Ranking nanobody variants against iron sulfur cluster assembly protein 1

Target, iron sulfur cluster assembly protein 1: MLTPFNNFFQQRQNYHSSVIDHFENPRNVGSYDKSANDVGTGLVGAPACGDVMKLQIKVENDIIKDAKFRTFGCGSAIASSSLATEWIKGKSISDSLKITNKDIAKKLSLPPVKLHCSMLAEDAIKAAISDYQKKNGL

Starting nanobody: EVQLVESGGGLVQPGRSLTLSCAASGFEVSDYIMGWYRQAPGKQRELVAAILGSATFYADSVKGRFTISRDNAKNSIYLQMNSLRPEDTALYYCAAASEGGFKDYWGQGTQVTVSS

The two are predicted to dock like this:
Amino acid sequence: MLTPFNNFFQQRQNYHSSVIDHFENPRNVGSYDKSANDVGTGLVGAPACGDVMKLQIKVENDIIKDAKFRTFGCGSAIASSSLATEWIKGKSISDSLKITNKDIAKKLSLPPVKLHCSMLAEDAIKAAISDYQKKNGL
Amino acid sequence: EVQLVESGGGLVQPGRSLTLSCAASGFEVSDYIMGWYRQAPGKQRELVAAILGSATFYADSVKGRFTISRDNAKNSIYLQMNSLRPEDTALYYCAAASEGGFKDYWGQGTQVTVSS
Repeated sequence: MLTPFNNFFQQRQNYHSSVIDHFENPRNVGSYDKSANDVGTGLVGAPACGDVMKLQIKVENDIIKDAKFRTFGCGSAIASSSLATEWIKGKSISDSLKITNKDIAKKLSLPPVKLHCSMLAEDAIKAAISDYQKKNGL
Repeated sequence: EVQLVESGGGLVQPGRSLTLSCAASGFEVSDYIMGWYRQAPGKQRELVAAILGSATFYADSVKGRFTISRDNAKNSIYLQMNSLRPEDTALYYCAAASEGGFKDYWGQGTQVTVSS
């Protein structure tokens, strides 16, 4: 785990400032009642790296009105989740499906070894939308 | 103080079943992402299954054979392992992540050996 005097400081210096911002000030952390028909929930994981990401959307009139996330993983995974929730708020379901791991990785300046974190965020968006559509017969 | 204590490991024959338990203290399992991980000798630790609320995730290698569950009253999670194979042989860990994902908590592990 990170210690106050060394590991976090070294990890900060290895990340772009946007990752550090989302890591230290994560947006939209939390949960909704997953049983609500207007909520879609995605829980996705990457077995090799061990990251797990939950992303939830609240949908009104085909628009993602709000989004929440919880993530078990590295700083890049947390930042990818945080950024993903910011980007999909206010967008239609169809526009949100256009967000790619490449877009997220570029915005966060993720190194090649961390690209799986942005892929997981894309998967979480898709899983949350799929859950919402299934429970509403779409 | 957070503690995770795994139990239920053992030596079993291929095709048999085993249930792993993880008792948590110091936090409510319903509030955390909880997971089962495994590490075979000489291999990297891998995620097997995860649970948060009623949502679950399974690695492709265990889908249809393993089931993760949670009992909030006992503050525990479980891994039901059916149709065990020799490649499931590993040290199995219970893990928990707090809100924000910064603090990782790990148990000591329980050994599962599948051998004829």

Residues are numbered sequentially along each chain, without an antibody numbering scheme. All structures and binding outcomes here were computed, and none was measured in an assay.

The starting nanobody lay across the target's strands and an adjoining loop. Its framework residues Y37 and W106 rested against target F72, while its L47 and F57 covered a largely nonpolar patch including target L43, G45, P47 and V52. Nearby were the target's positively charged K54 and R70. Each candidate carried changes to the binder and was compared with the parent sequence, the best design up to that point.

D31W put a large aromatic side chain in CDR1, where the aspartate's backbone had formed a hydrogen bond with target R70. The predicted verdict on this candidate was detrimental, and it was set aside. The variant could not be placed reliably on the target, so its contacts offered no explanation. The tryptophan may simply have been too bulky.

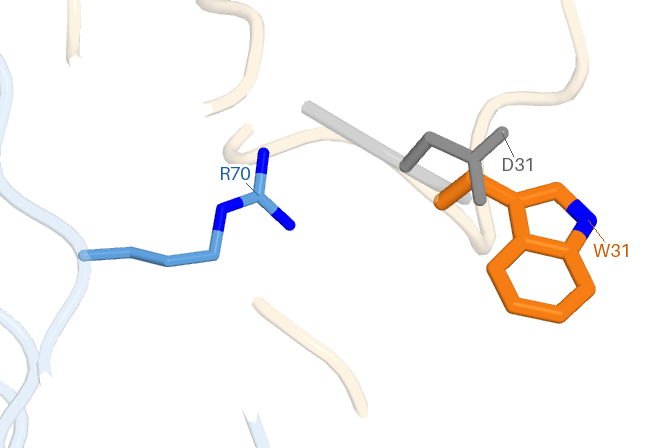
D31W beside target R70, with the old side chain in gray, the new one in orange and target residues in blue. The close-ups each come from a single predicted structure, whose polar contacts are dashed; a bond that most other predictions lack is treated as absent in the text.

S98M and G101Y were made together in CDR3. Binder S98 had only grazed target R70, and G101 had shared a backbone hydrogen bond with target T71. With these changes, the modelled binder appeared to hold the target about as tightly, and the parent sequence stayed. M98 remained peripheral, while Y101 lay against target V29 without the backbone bond, perhaps an even trade.

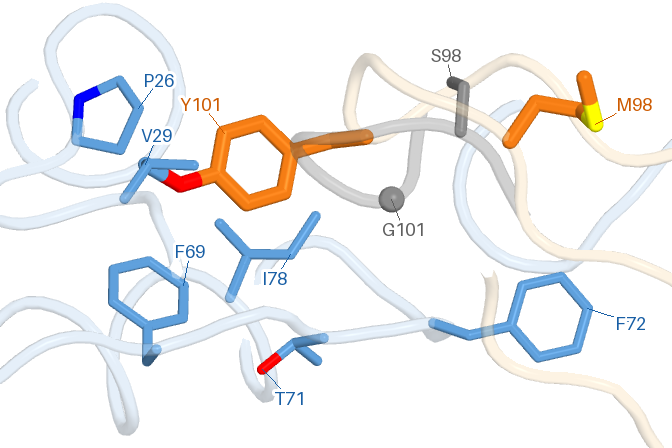
G101Y and S98M with target P26, V29, F69, T71, F72 and I78.

L52W enlarged a CDR2 leucine that had rested against target K54 and R70. With it applied, predicted binding was enhanced, and this candidate became the parent sequence. The tryptophan spread across target S31, K34, T41, K54 and Q56. The backbone bond to target R70 passed from binder D31 to S98, while binder E99 left target V29 and binder G101 lost its bond to target T71. The ring's broader coverage probably outweighed those losses.

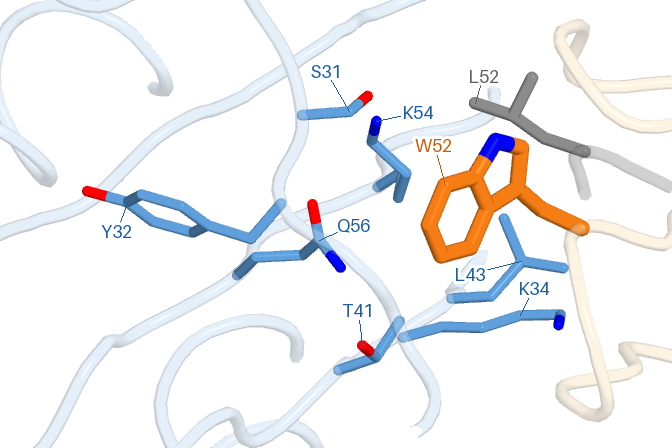
L52W with target S31, K34, T41, K54 and Q56 among its neighbors.

W52D exchanged that ring, and its reach from target S31 to Q56, for a short acidic side chain. As a variant of the parent sequence, it was predicted to be a stronger binder and was carried forward. The pose shifted, D52 formed salt bridges with target K54 and R70, and the backbone bond to R70 returned from binder S98 to D31. Pairing with these positive charges seemed to be worth more than covering a wide surface.

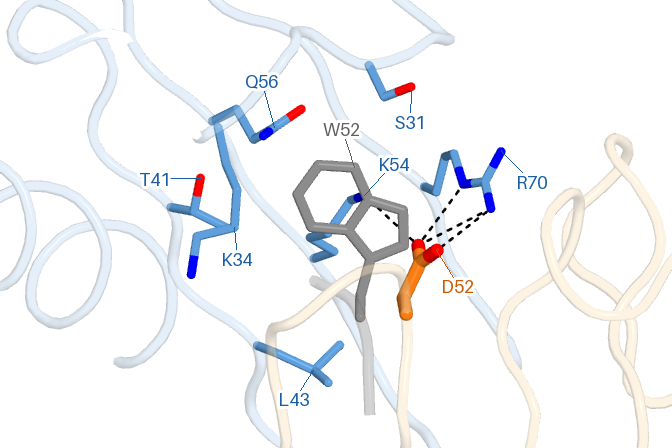
W52D with target S31, K34, T41, L43, K54, Q56 and R70.

K103A shortened a CDR3 lysine that, in the new pose, formed a salt bridge with target D51, bonded to the backbone of target C49 and touched target F72 and G73. The substitution was roughly neutral for computed affinity and was not kept. Alanine made no lasting contact, so the contacts alone did not explain the tie. Possibly the cost of immobilizing a flexible lysine and stripping away its water had offset its interactions.

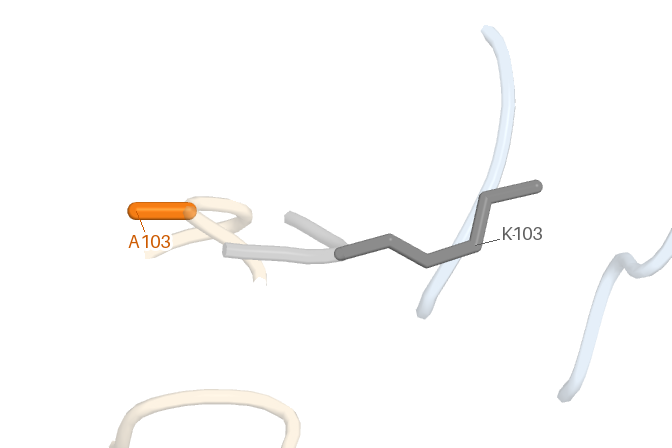
K103A, with the old binder laid onto the new pose and no target residue near enough to draw.

I33H placed a polar ring in CDR1, where isoleucine had touched target V52, R70, T71 and F72. The change was computed to be inconsequential, leaving the parent sequence in place. Histidine retained target V52 and F72, and binder F102 picked up target P26, which may have compensated for the smaller footprint.

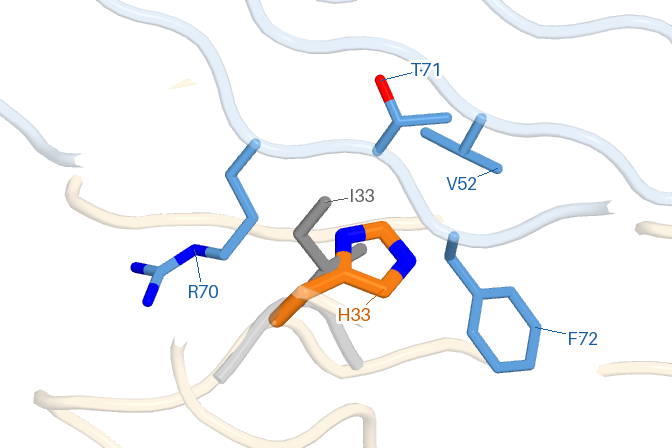
I33H with target V52, R70, T71 and F72.

A97K and G100A altered CDR3, where A97 had leaned on target F72 and G100 had scarcely reached target I78. With this pair, the binder appeared in the prediction to bind about as tightly, and neither change was retained. In a shifted pose, K97 still met target F72 and A100 shared a backbone hydrogen bond with target T71. Binder E99 gained a salt bridge to target R70, but binder D31 and I33 let go of that arginine, and binder Y37 left target F72. The gains and losses plausibly cancelled.

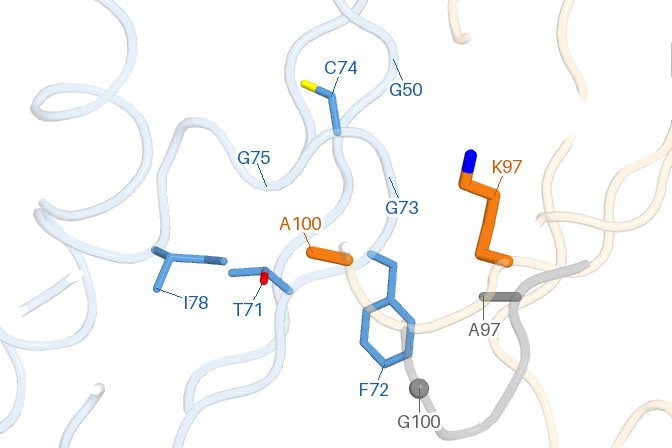
G100A and A97K near target T71, F72, G73 and I78, with the old binder laid onto the new pose.

Y105W enlarged a CDR3 aromatic residue that had no persistent contact with the target. With it applied, expected binding was maintained, and the parent sequence stood. Tryptophan found no steady partner either, although binder E99 now touched target V29. Extra surface probably did little where it was not engaged.

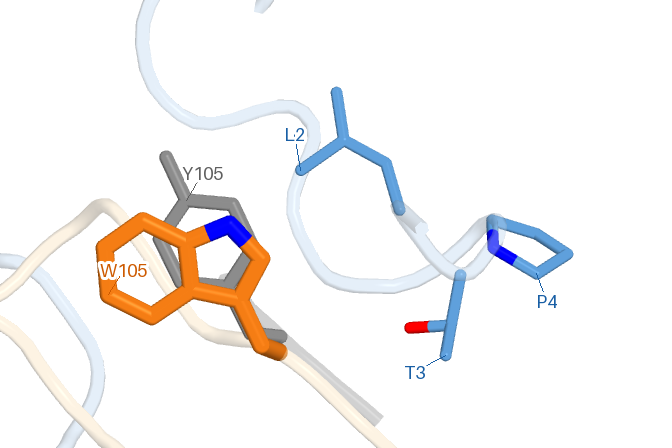
Y105W with target L2, T3 and P4.

G101S added a small polar side chain to a CDR3 glycine whose backbone, in this parent sequence, bonded to that of target G73. The candidate was modelled as an about equally effective binder and was not adopted. Serine had no stable contact, but binder L47 reached target G50 and binder F102 reached target F5 and P26. As with G101Y, a backbone bond at this position seemed replaceable by other contacts.

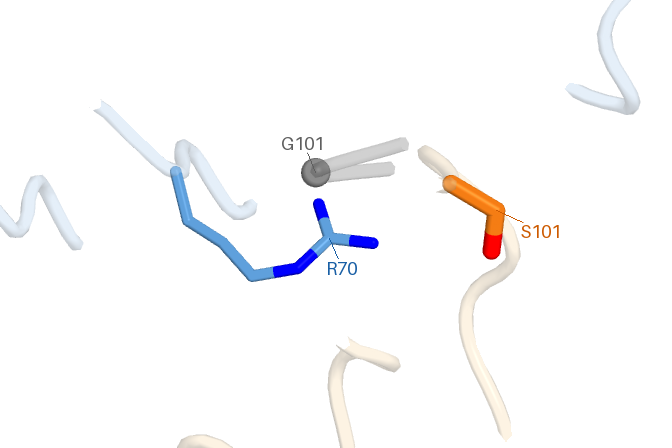
G101S near target R70, with the old binder laid onto the new pose.

S54G in CDR2 was combined with F102K in CDR3. The serine had only brushed target K34, while the phenylalanine had lain against target F8 and I78. Together the substitutions enhanced predicted affinity, and both entered the parent sequence. G54 stayed at the margin, whereas K102 lay along target F23 and formed hydrogen bonds to the backbone of target F23 and E24. Binder E99 also gained target V29. Lysine's amino group suits backbone carbonyls exposed near a helix end, a plausible source of the gain, but neither change was tested alone.

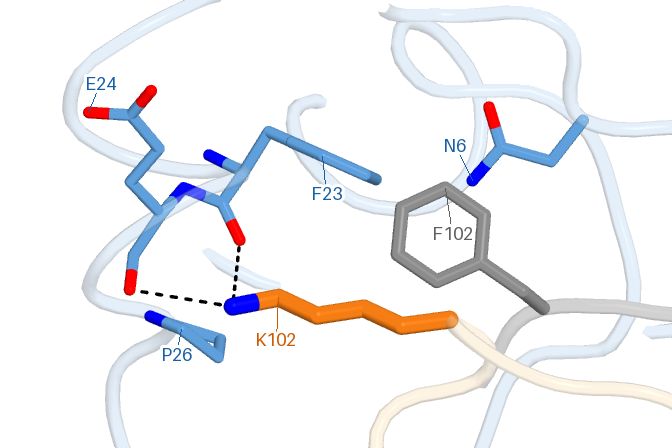
F102K with target N6, F23, E24 and P26, the old binder laid onto the new pose.

D52N removed the charge from the CDR2 aspartate that paired with target K54 and R70, while nearly preserving its shape. The computed verdict was detrimental, so aspartate stayed. Asparagine touched and hydrogen-bonded to target K54, but the salt bridges and its contact with R70 were gone. Because size hardly changed, the comparison suggested that the negative charge itself mattered.

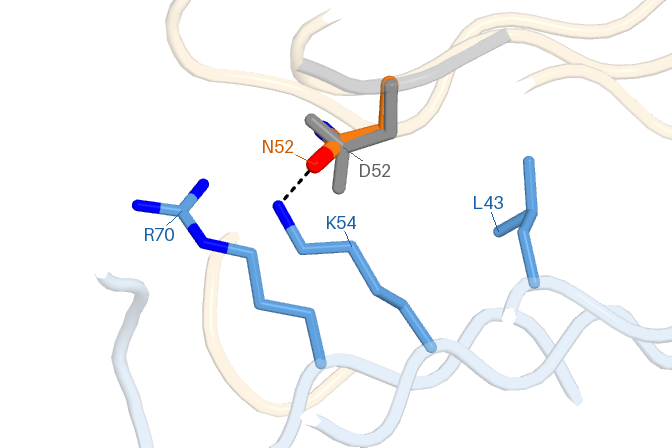
D52N with target L43, K54 and R70.

I51F and F57Y both lay in CDR2. I51 had made only glancing contact with target L43, whereas F57 had covered target L43, V44, G45 and P47. With both changes, the modelled binder appeared to bind about as tightly, and the parent sequence was retained. F51 remained marginal, and Y57 kept the ring's contacts while adding a hydrogen bond to the backbone of target G45. That bond may merely have replaced one to water.

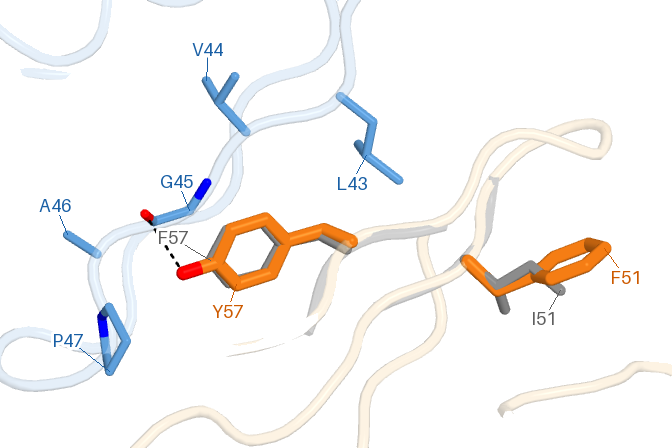
F57Y and I51F with target L43, V44, G45, A46 and P47.

D104Q replaced a CDR3 aspartate resting on target F72 with a longer, neutral amide. With it applied, computed binding was enhanced, and the candidate became the parent sequence. Glutamine touched target F5 as well as F72 and formed a hydrogen bond to the backbone of target G73. Elsewhere, binder K102 gained target P26 and binder I33 lost target T71. An amide is easier to bury beside aromatic rings than a carboxylate and can donate a hydrogen bond, which likely helped here.

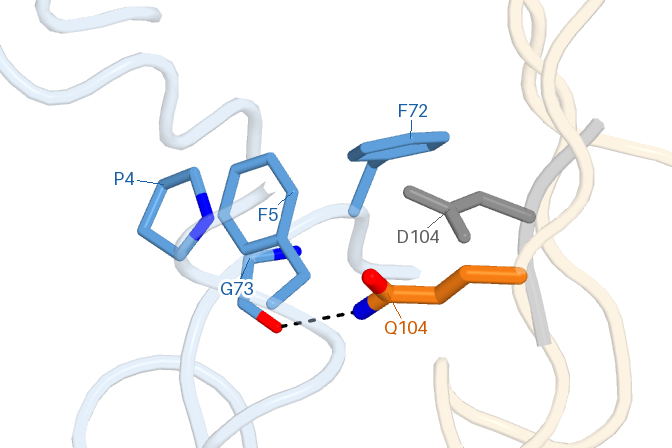
D104Q with target P4, F5, F72 and G73.

D52E kept the CDR2 charge that engaged target K54 and R70 but lengthened the side chain by one carbon. As a variant of the parent sequence, it was predicted to be a weaker binder and was dropped. Glutamate preserved the salt bridges and added a hydrogen bond to target S31, while binder I33 gained target T71 and F72. The contacts therefore gave little reason for the decline, except that E52 no longer nestled against R70. The longer, more flexible acid perhaps fitted less comfortably.

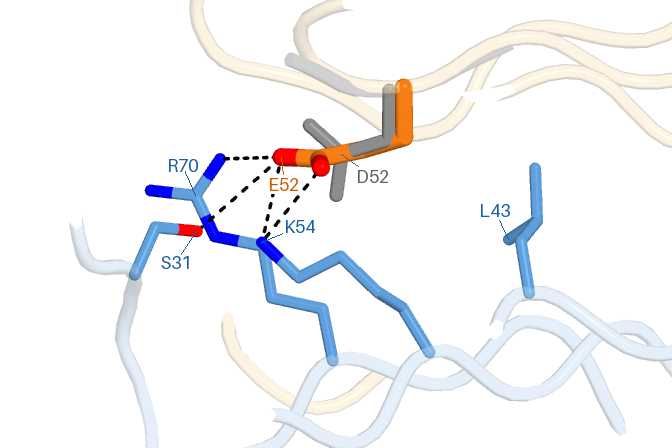
D52E with target S31, L43, K54 and R70.

I33W in CDR1 and A96Y in CDR3 introduced large aromatic rings. I33 had sat against target V52 and R70, and A96 had hardly met target F72. The substitutions greatly reduced predicted affinity and were discarded. W33 touched target V52 and F72 but not R70, and Y96 still made little contact. Binder L47 also lost target G45, and binder K102 lost target P26. The added bulk may have disturbed how the nanobody sat, though neither change could be blamed alone.

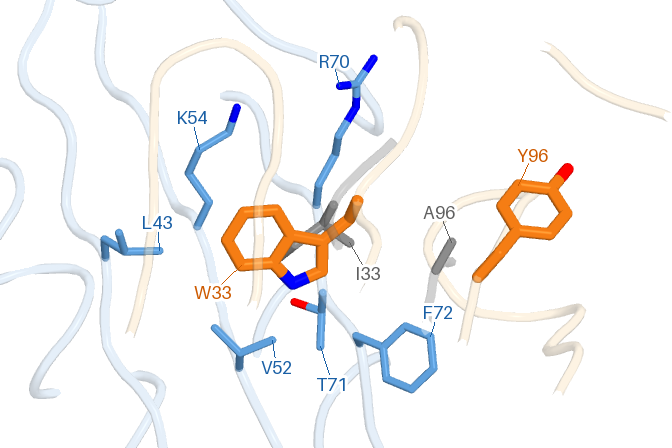
I33W and A96Y with target L43, V52, K54, R70, T71 and F72.

D31T put a small, neutral residue at the CDR1 position whose backbone bonded to target R70. The predicted effect was inconsequential, and the parent sequence was unchanged. Threonine kept the same bond. Taken with D31W, this suggested that the position could do without its charge but was less tolerant of a very large side chain.

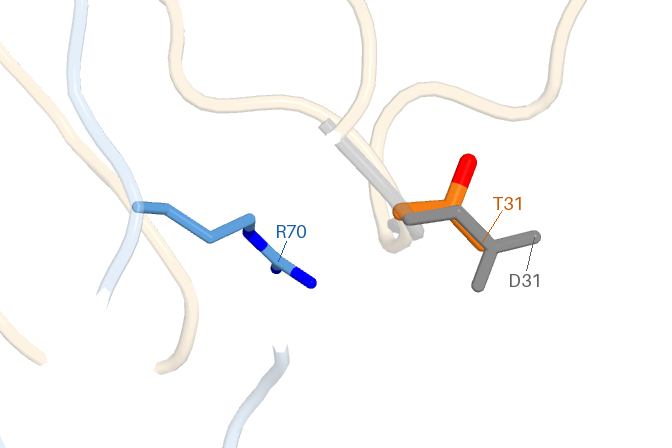
D31T beside target R70.

The best design overall was the D104Q candidate, which differed from the start by L52D, S54G, F102K and D104Q. It was predicted to bind far better than the starting nanobody, and its interface was modelled with confidence.

Final nanobody: EVQLVESGGGLVQPGRSLTLSCAASGFEVSDYIMGWYRQAPGKQRELVAAIDGGATFYADSVKGRFTISRDNAKNSIYLQMNSLRPEDTALYYCAAASEGGKKQYWGQGTQVTVSS

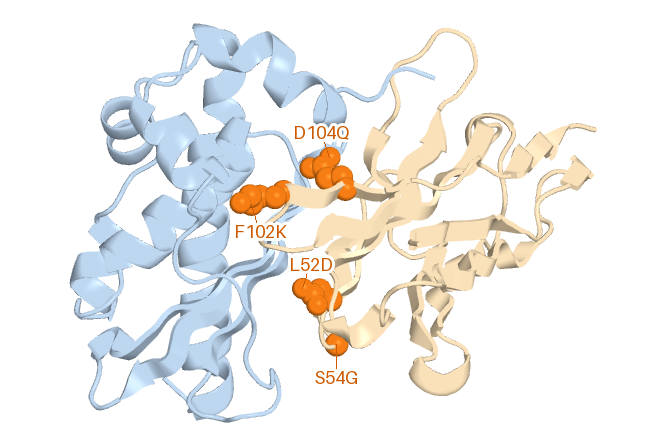
The whole final complex, with the target in pale blue, the binder in pale orange and side chains that differ from the start as orange spheres.

For this target, the predictions favored a short acid at binder position 52, facing target K54 and R70. Aspartate ranked above tryptophan, which ranked above leucine, and neither asparagine nor glutamate could stand in for it. They also favored a neutral glutamine at binder position 104, beside target F5, F72 and G73. Lysine at binder position 102, reaching the backbone of target E24, was favored in combination with glycine at 54.

These polar contacts accompanied a largely nonpolar core. Binder Y37, A95, A97 and W106 surrounded target F72, binder I33, L47 and A50 covered target V52, and an aromatic ring at binder position 57 lay along target L43 to P47. Changes at binder positions 101, 103 and 105 brought no predicted gain. The predictions favored preserving that core and avoiding tryptophan at binder position 31, the loss or lengthening of the acid at 52, and especially the pairing of large aromatic residues at 33 and 96.